# Designing a minibinder for a Nocardia DUF6301 protein

The target is a DUF6301 family protein from Nocardia. Its site spans several strands, neighbouring loops and the C-terminal region.

Target sequence: MSEWRSLTGPEIVDLATRLESLAWSWQMDDVSDLAAHFGWTVLRAKADWVMLDVGFGMASGSILGRDGRADTIELAVTDNTDGEARSGVLLRDTFAEMTAALRGALGEPTTLIPGEQPEVRWVGDDATLRLTCLSSAVHLSLVTNARIALDDESAALNEQDWA

Starting binder, 84 residues: SKKEFSEDELEEIGEALLTVLKKEGDKKTYKELKKALEEKDFKTIEKIVKKLLEEMDEEDFDADVIRDPEVSYIMLRAYWLYFN

Co-folded model of the target and the binder:
């Protein structure tokens, strides 16, 4: 019987601290070197999308870009619940514990977004570190501020288009 | 390759596919899948899921789908496992 896994408090703090201070090129051509540095396995690489295993299985991570420039590092930090034990309590408790650990290490979040998929953000100069409680996993991501603005605008418009 | 999904997996993949179908504007398939998920009609869910996975080409994924972590994590895992 396999047990559902998540990063520990120290592990999420180490990962987040490394991402917050990350100094890399933000070029898609450099993703393989970045993945090697973090110990991530590249499973498939396309011009503007790289699929990773970051320790939580295939496709547990992604690096995304446009026109050769990366703008998103997206990482699962828990196992996927696989629908079998879809416990909002388990994910929400893990998210809360990780948020508390990151608050202690990084300071107060810049933004808190409540709701069914709660999210906390630490906005930096060029990129935002983001922890999100998704329906099936908790994710940690580093996203350029320009990309965040585009994604937030797109989400607002898409909510209005479906009749 | 994984050609058989459990009922829990079918629900997870089916829910992710609702978002894909909505973004693609396929209202007919969306409504069929939504009804099957609500009724827990796993025979119908499996039929729709397999049909859509067989029709998928990674180059056909909409950029908005790829960038939605709810969808991309589940769909890419499902696609890769189904064909590998």

All structures and binding outcomes here are computed predictions, not experimental measurements. Edits are always to the binder, and each mutant is built on and compared with the current lead, initially the starting binder.

## p.Asp8Phe/p.Glu70Asp

Asp8 touches target Gly83, while Glu70 hydrogen-bonds to target Gln117 and Ser135. Do these edits lower binding?

No, predicted binding holds steady, and the lead stays. Phe8 also reaches target Asp82, and Asp70 keeps the hydrogen bonds, suggesting that a shorter acid suffices here.

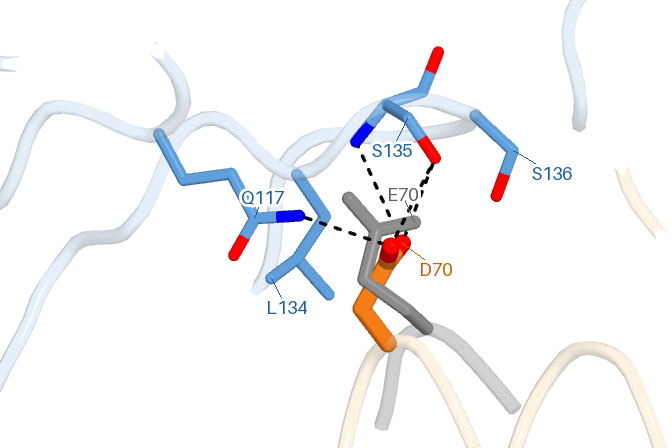
p.Glu70Asp, with the old side chain gray, the new one orange, and target Gln117, Leu134 and Ser135 blue. In every panel, a dashed line is a polar contact in that particular model; some don't hold up in repeat predictions, and the text doesn't count them.

## p.Glu70Gln/p.Tyr73Lys/p.Trp80Ile

Glu70 bonds to target Ser135, Tyr73 rests against target Ala59, Asn80, Ala137 and His139, and Trp80 meets target Met58. What happens to engagement?

It is predicted to weaken. The binder cannot be placed reliably, perhaps because two aromatic surfaces disappear together.

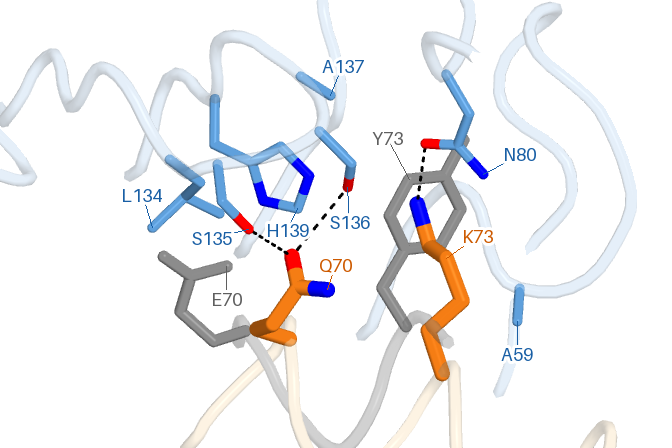
p.Glu70Gln/p.Tyr73Lys with target Asn80, Ser135 and His139.

## p.Glu12Leu/p.Glu58Asp/p.Glu70Ala

Glu12 lies near the like-charged target Asp82, Glu58 pairs with target Arg44, and Glu70 bonds to target Gln117 and Ser135. Is binding compromised?

No, modelled binding is about the same, and the lead stays. Asp58 keeps the salt bridge, while Ala70 loses the hydrogen bonds. They may be dispensable here, or Leu12 may compensate by removing repulsion.

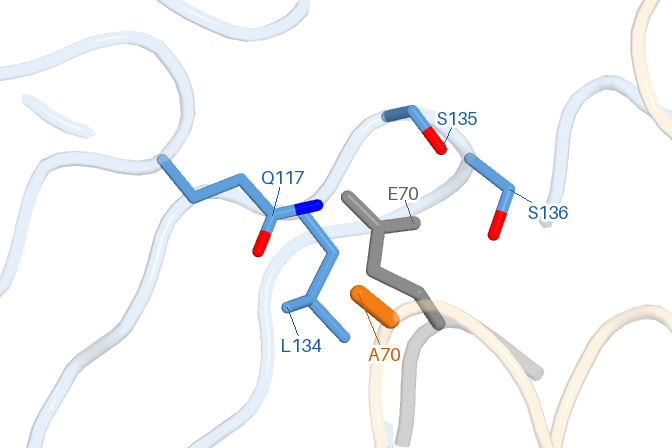
p.Glu70Ala with target Gln117, Leu134 and Ser135.

## p.Thr19Asp/p.Ala63Val/p.Tyr73Gln

Thr19 and Ala63 make no lasting contact, whereas Tyr73 lies against the patch around target His139. How should this mutant compare?

Expected binding improves greatly, making it the current lead. Val63, in helix 4, rests on target Asp48 and Trp49, Gln73 hydrogen-bonds to target Ser136, and Asp19 stays free. Binder Asp57 gains salt bridges to target Arg44 and Lys46. Valine's added nonpolar surface plausibly helps, though no edit is isolated.

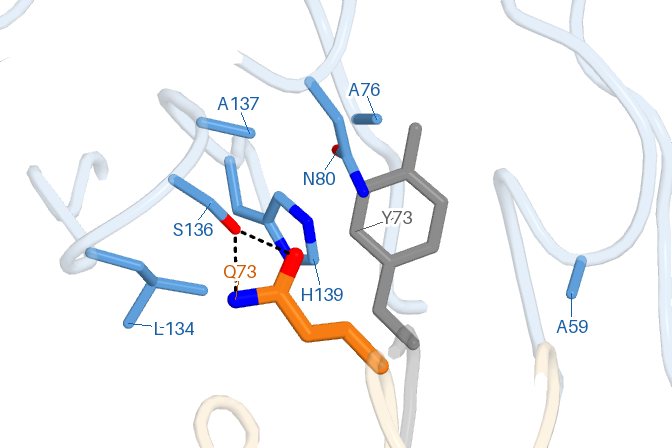
p.Tyr73Gln with target Asn80, Ser136 and His139.

## p.Lys27Ile/p.Met75Phe/p.Tyr79Phe

Lys27 touches target Trp162, and Met75 has no steady partner. Tyr79 covers target Arg44, Trp49 and Met51, hydrogen-bonding to the arginine. Does binding drop?

No, it is predicted to hold, and the lead stays. Ile27 and Phe75 lack stable target contacts. Phe79 preserves the packing, so the hydroxyl appears optional.

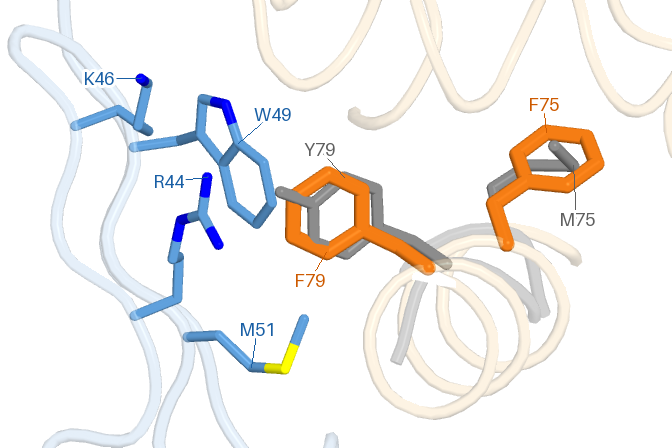
p.Met75Phe/p.Tyr79Phe with target Arg44, Trp49 and Met51.

## p.Phe61Leu/p.Pro69Arg

Loop residue Phe61 grazes target Trp49, and Pro69, early in helix 5, sits on target Glu74 and Leu134. What follows for engagement?

It is probably much weaker. Leu61 loses contact, while Arg69 forms salt bridges with target Glu74 and Glu119 but approaches target Arg130. Repulsion or the loss of proline's rigidity may outweigh the new pairings.

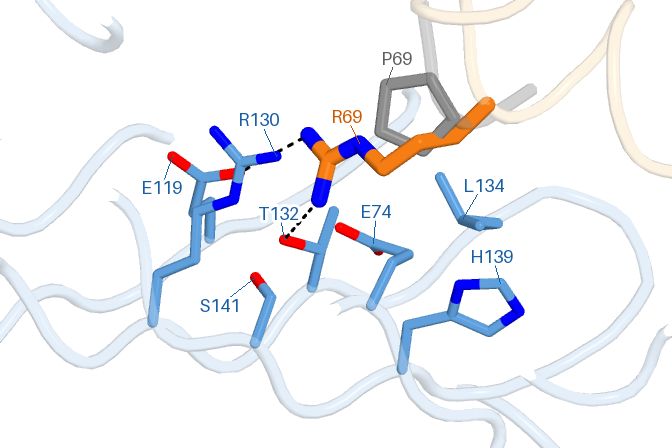
p.Pro69Arg with target Glu74, Glu119 and Arg130.

## p.Val65Ala/p.Gln73Tyr

Val65 has no steady target partner, and Gln73 hydrogen-bonds to target Ser136. Does this pair compromise binding?

No, it strengthens predicted binding, and this mutant becomes the current lead. Ala65 stays off the target, while Tyr73 hydrogen-bonds to target Asn80 and contacts target Leu134, Ala137 and His139. The ring probably fills this patch better, suggesting that the earlier gain came despite its removal.

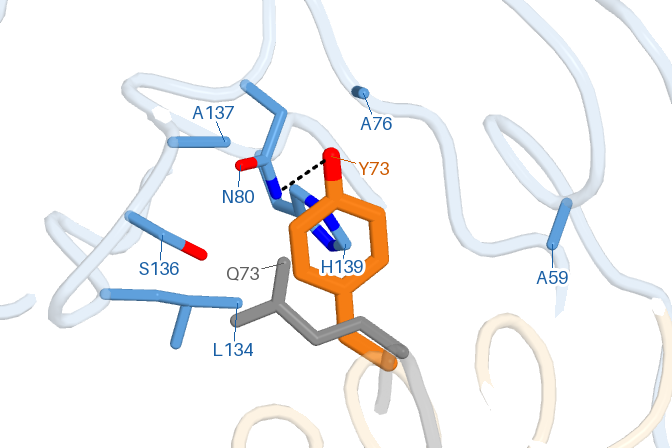
p.Gln73Tyr with target Asn80, Leu134, Ala137 and His139.

## p.Arg67Leu/p.Leu76Phe/p.Arg77Val

Arg67 bonds to target Asp71 and the target Gly65 backbone. Leu76 touches target Trp49 and Met51, and Arg77 pairs with target Asp82. What outcome should you expect?

Computed binding is severely impaired, with no dependable placement. Nonpolar side chains cannot replace either arginine's salt bridge, a likely cause.

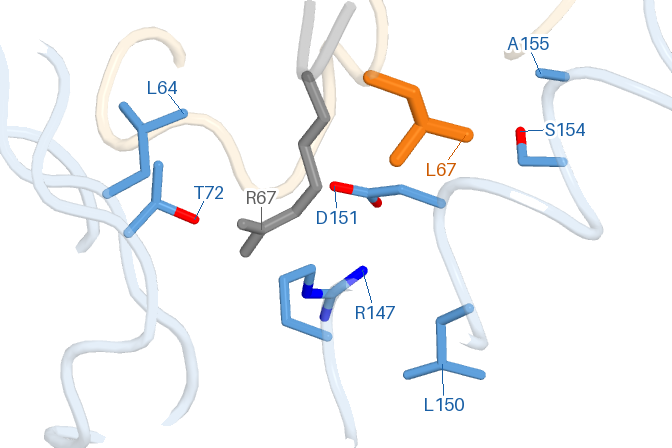
p.Arg67Leu laid onto the current lead's pose, with target Leu64, Arg147 and Asp151.

## p.Leu76Phe/p.Tyr79Phe

Leu76 and Tyr79 both lean on target Trp49 and Met51. If both become phenylalanine, does binding fall?

No, predicted binding is similar, and the lead stays. Phe76 additionally reaches target Ser62 and Leu64, while Phe79 keeps its packing. This tolerance points to the arginine edits as the previous mutant's problem.

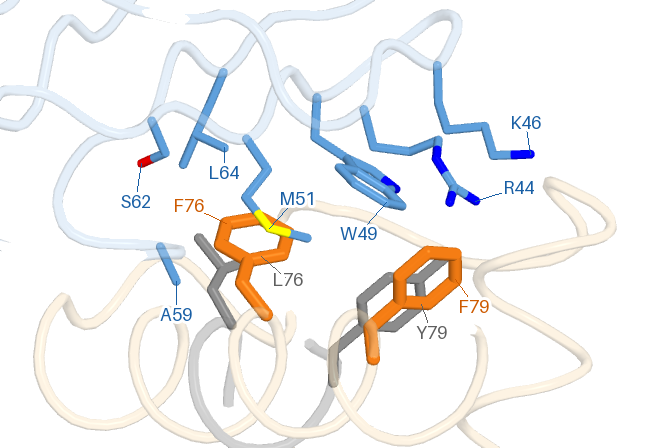
p.Leu76Phe/p.Tyr79Phe with target Trp49, Met51 and Leu64.

## p.Asp19Glu/p.Arg67Lys/p.Glu70Asp

Asp19 brushes target Asn158, Arg67 bonds to target Gly65 and Asp71, and Glu70 bonds to target Ser135. How does engagement respond?

It is predicted to fall sharply. Glu19 loses contact and Asp70 still bonds to target Ser135, but Lys67 only touches target Arg147. Charge alone seems insufficient, perhaps because lysine lacks arginine's branched hydrogen-bonding tip.

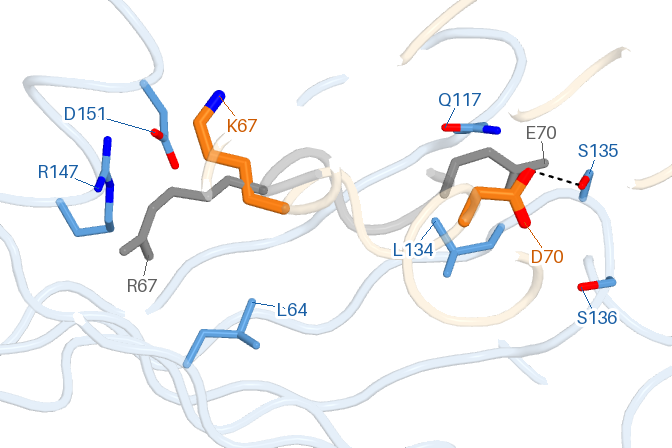
p.Arg67Lys/p.Glu70Asp with target Leu64, Ser135 and Arg147.

## p.Asp19Ala/p.Glu70Ser

Asp19 skims target Asn158, while Glu70 contacts target Gln117 and Ser135. Does binding suffer?

Yes, modelled binding declines. Ala19 loses contact, and Ser70 appears too short to bond to target Ser135. Alanine was tolerated there in the starting binder, so any need for glutamate depends on context.

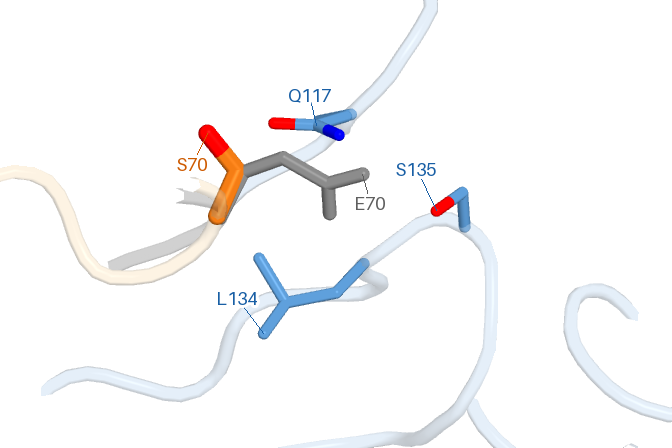
p.Glu70Ser with target Gln117, Leu134 and Ser135.

## p.Glu59Gln/p.Asp62Tyr/p.Val63Asn

Loop residues Glu59 and Asp62 pair with target Lys46 and Arg66 respectively, and Val63 nestles against target Asp48, Trp49 and Leu64. How does this mutant compare?

Expected binding is far poorer. Tyr62 reaches target Trp49 and Leu64, but both salt bridges vanish and Asn63 disengages. Lost charge pairing and lost packing could both contribute.

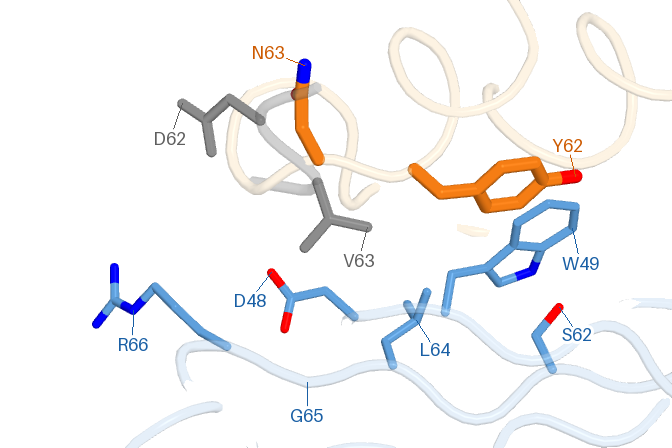
p.Asp62Tyr/p.Val63Asn with target Trp49, Leu64 and Arg66.

## p.Pro69Trp/p.Glu70Met/p.Tyr73Asp

Pro69, Glu70 and Tyr73 line the surface around target Leu134 and Ser135. Does binding go down?

Yes, predicted binding drops steeply. Trp69 finds no steady partner, Met70 shifts to target Glu74, and Asp73 contacts only target His139. Helix 5 seems to lose its close fit.

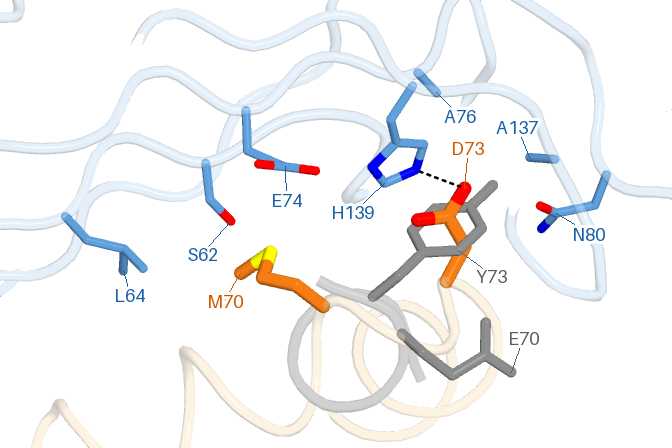
p.Glu70Met/p.Tyr73Asp with target Glu74, Asn80 and His139.

## p.Val63Lys/p.Arg77Gly

Val63 touches target Asp48, Trp49 and Leu64, while Arg77 meets target Ala59, Asn80 and Asp82. What becomes of engagement?

It is probably far weaker. Lys63 retains only target Asp48, and Gly77 loses the salt bridge. Either loss could matter, and glycine may also loosen the helix.

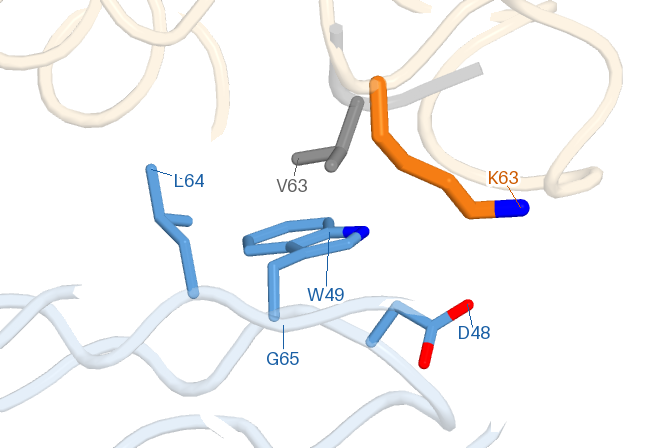
p.Val63Lys with target Asp48, Trp49 and Leu64.

## p.Lys27Ile/p.Glu70Ser

Lys27, in helix 2, rests on target Trp162, and Glu70 bonds to target Ser135. Is binding harmed?

Yes, heavily, according to the prediction. Ile27 keeps its contact, but Ser70 loses the hydrogen bonds, and binder Arg67 releases target Gly65. Serine is again suspect, though the contacts do not fully explain the larger drop.

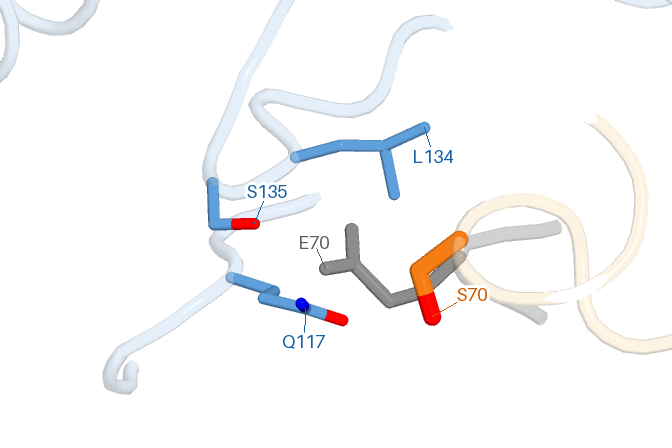
p.Glu70Ser with target Gln117, Leu134 and Ser135.

## p.Lys22Gly/p.Asp57Leu/p.Phe61Trp

Lys22, in helix 1, bonds to the backbone of target Asn158 and Gln160. Asp57 pairs with target Arg44 and Lys46, and Phe61 grazes target Trp49. Where should this mutant stand?

Its predicted binding falls below the current lead's. Trp61 settles against target Trp49, which apparently cannot offset Gly22 disengaging and Leu57 losing the salt bridges.

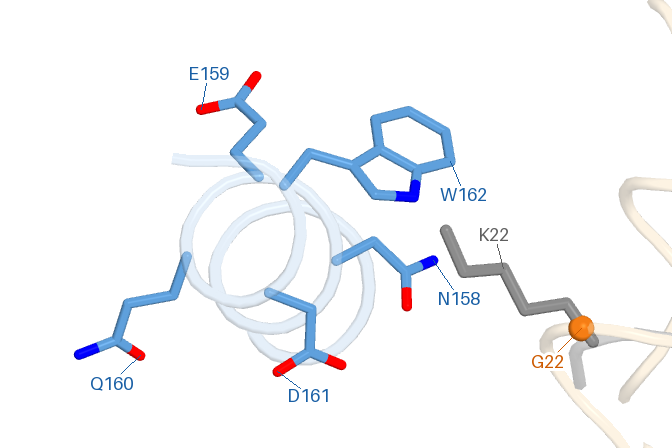
p.Lys22Gly with target Asn158, Gln160 and Trp162.

## p.Lys23Gly/p.Val63Glu

Lys23 touches target Asn158, and Val63 sits against target Asp48, Trp49 and Leu64. Does binding decrease?

Yes, computed binding falls greatly, and the binder's position becomes uncertain. Glu63 may be repelled by target Asp48, while Gly23 may destabilize helix 1.

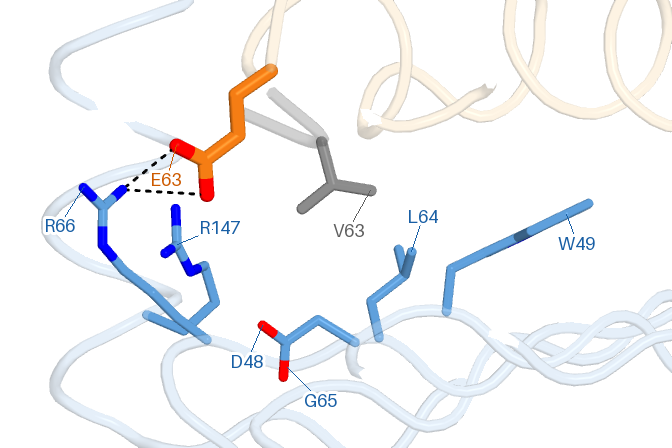
p.Val63Glu with target Asp48, Trp49 and Leu64.

## What this target wants

The best design comes from the p.Val65Ala/p.Gln73Tyr mutant. With Tyr73 restored, it differs from the start by p.Thr19Asp/p.Ala63Val/p.Val65Ala and is predicted to bind far better.

Final sequence: SKKEFSEDELEEIGEALLDVLKKEGDKKTYKELKKALEEKDFKTIEKIVKKLLEEMDEEDFDVDAIRDPEVSYIMLRAYWLYFN

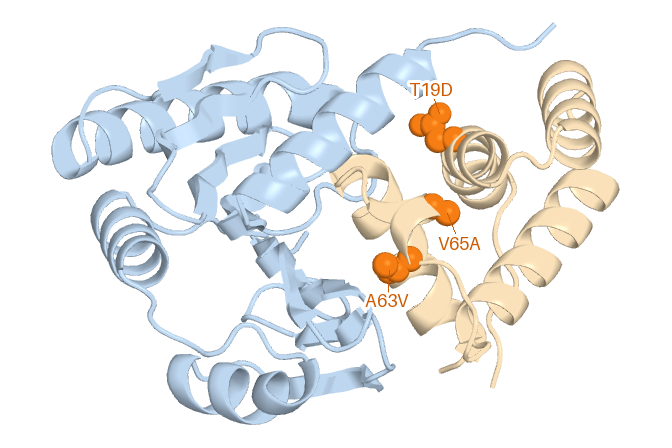
The final complex, with the target pale blue, the binder pale orange and side chains that differ from the start as orange spheres.

Because edits came in groups, individual preferences are inferences. The predictions favor a compact nonpolar side chain at binder position 63, arginines at 67 and 77 facing target acids, proline at 69 and tyrosine at 73. They also favor acids at 57, 59 and 62 opposite target Arg44, Lys46 and Arg66, binder Lys22 beside the target's tail and, in this design, glutamate at 70.

Phenylalanine is tolerated at binder positions 76 and 79 without evident gain. The predictions argue against polar or charged residues at 63, lysine or leucine at 67, serine at 70, charges at 73 and glycine in the contacting helices.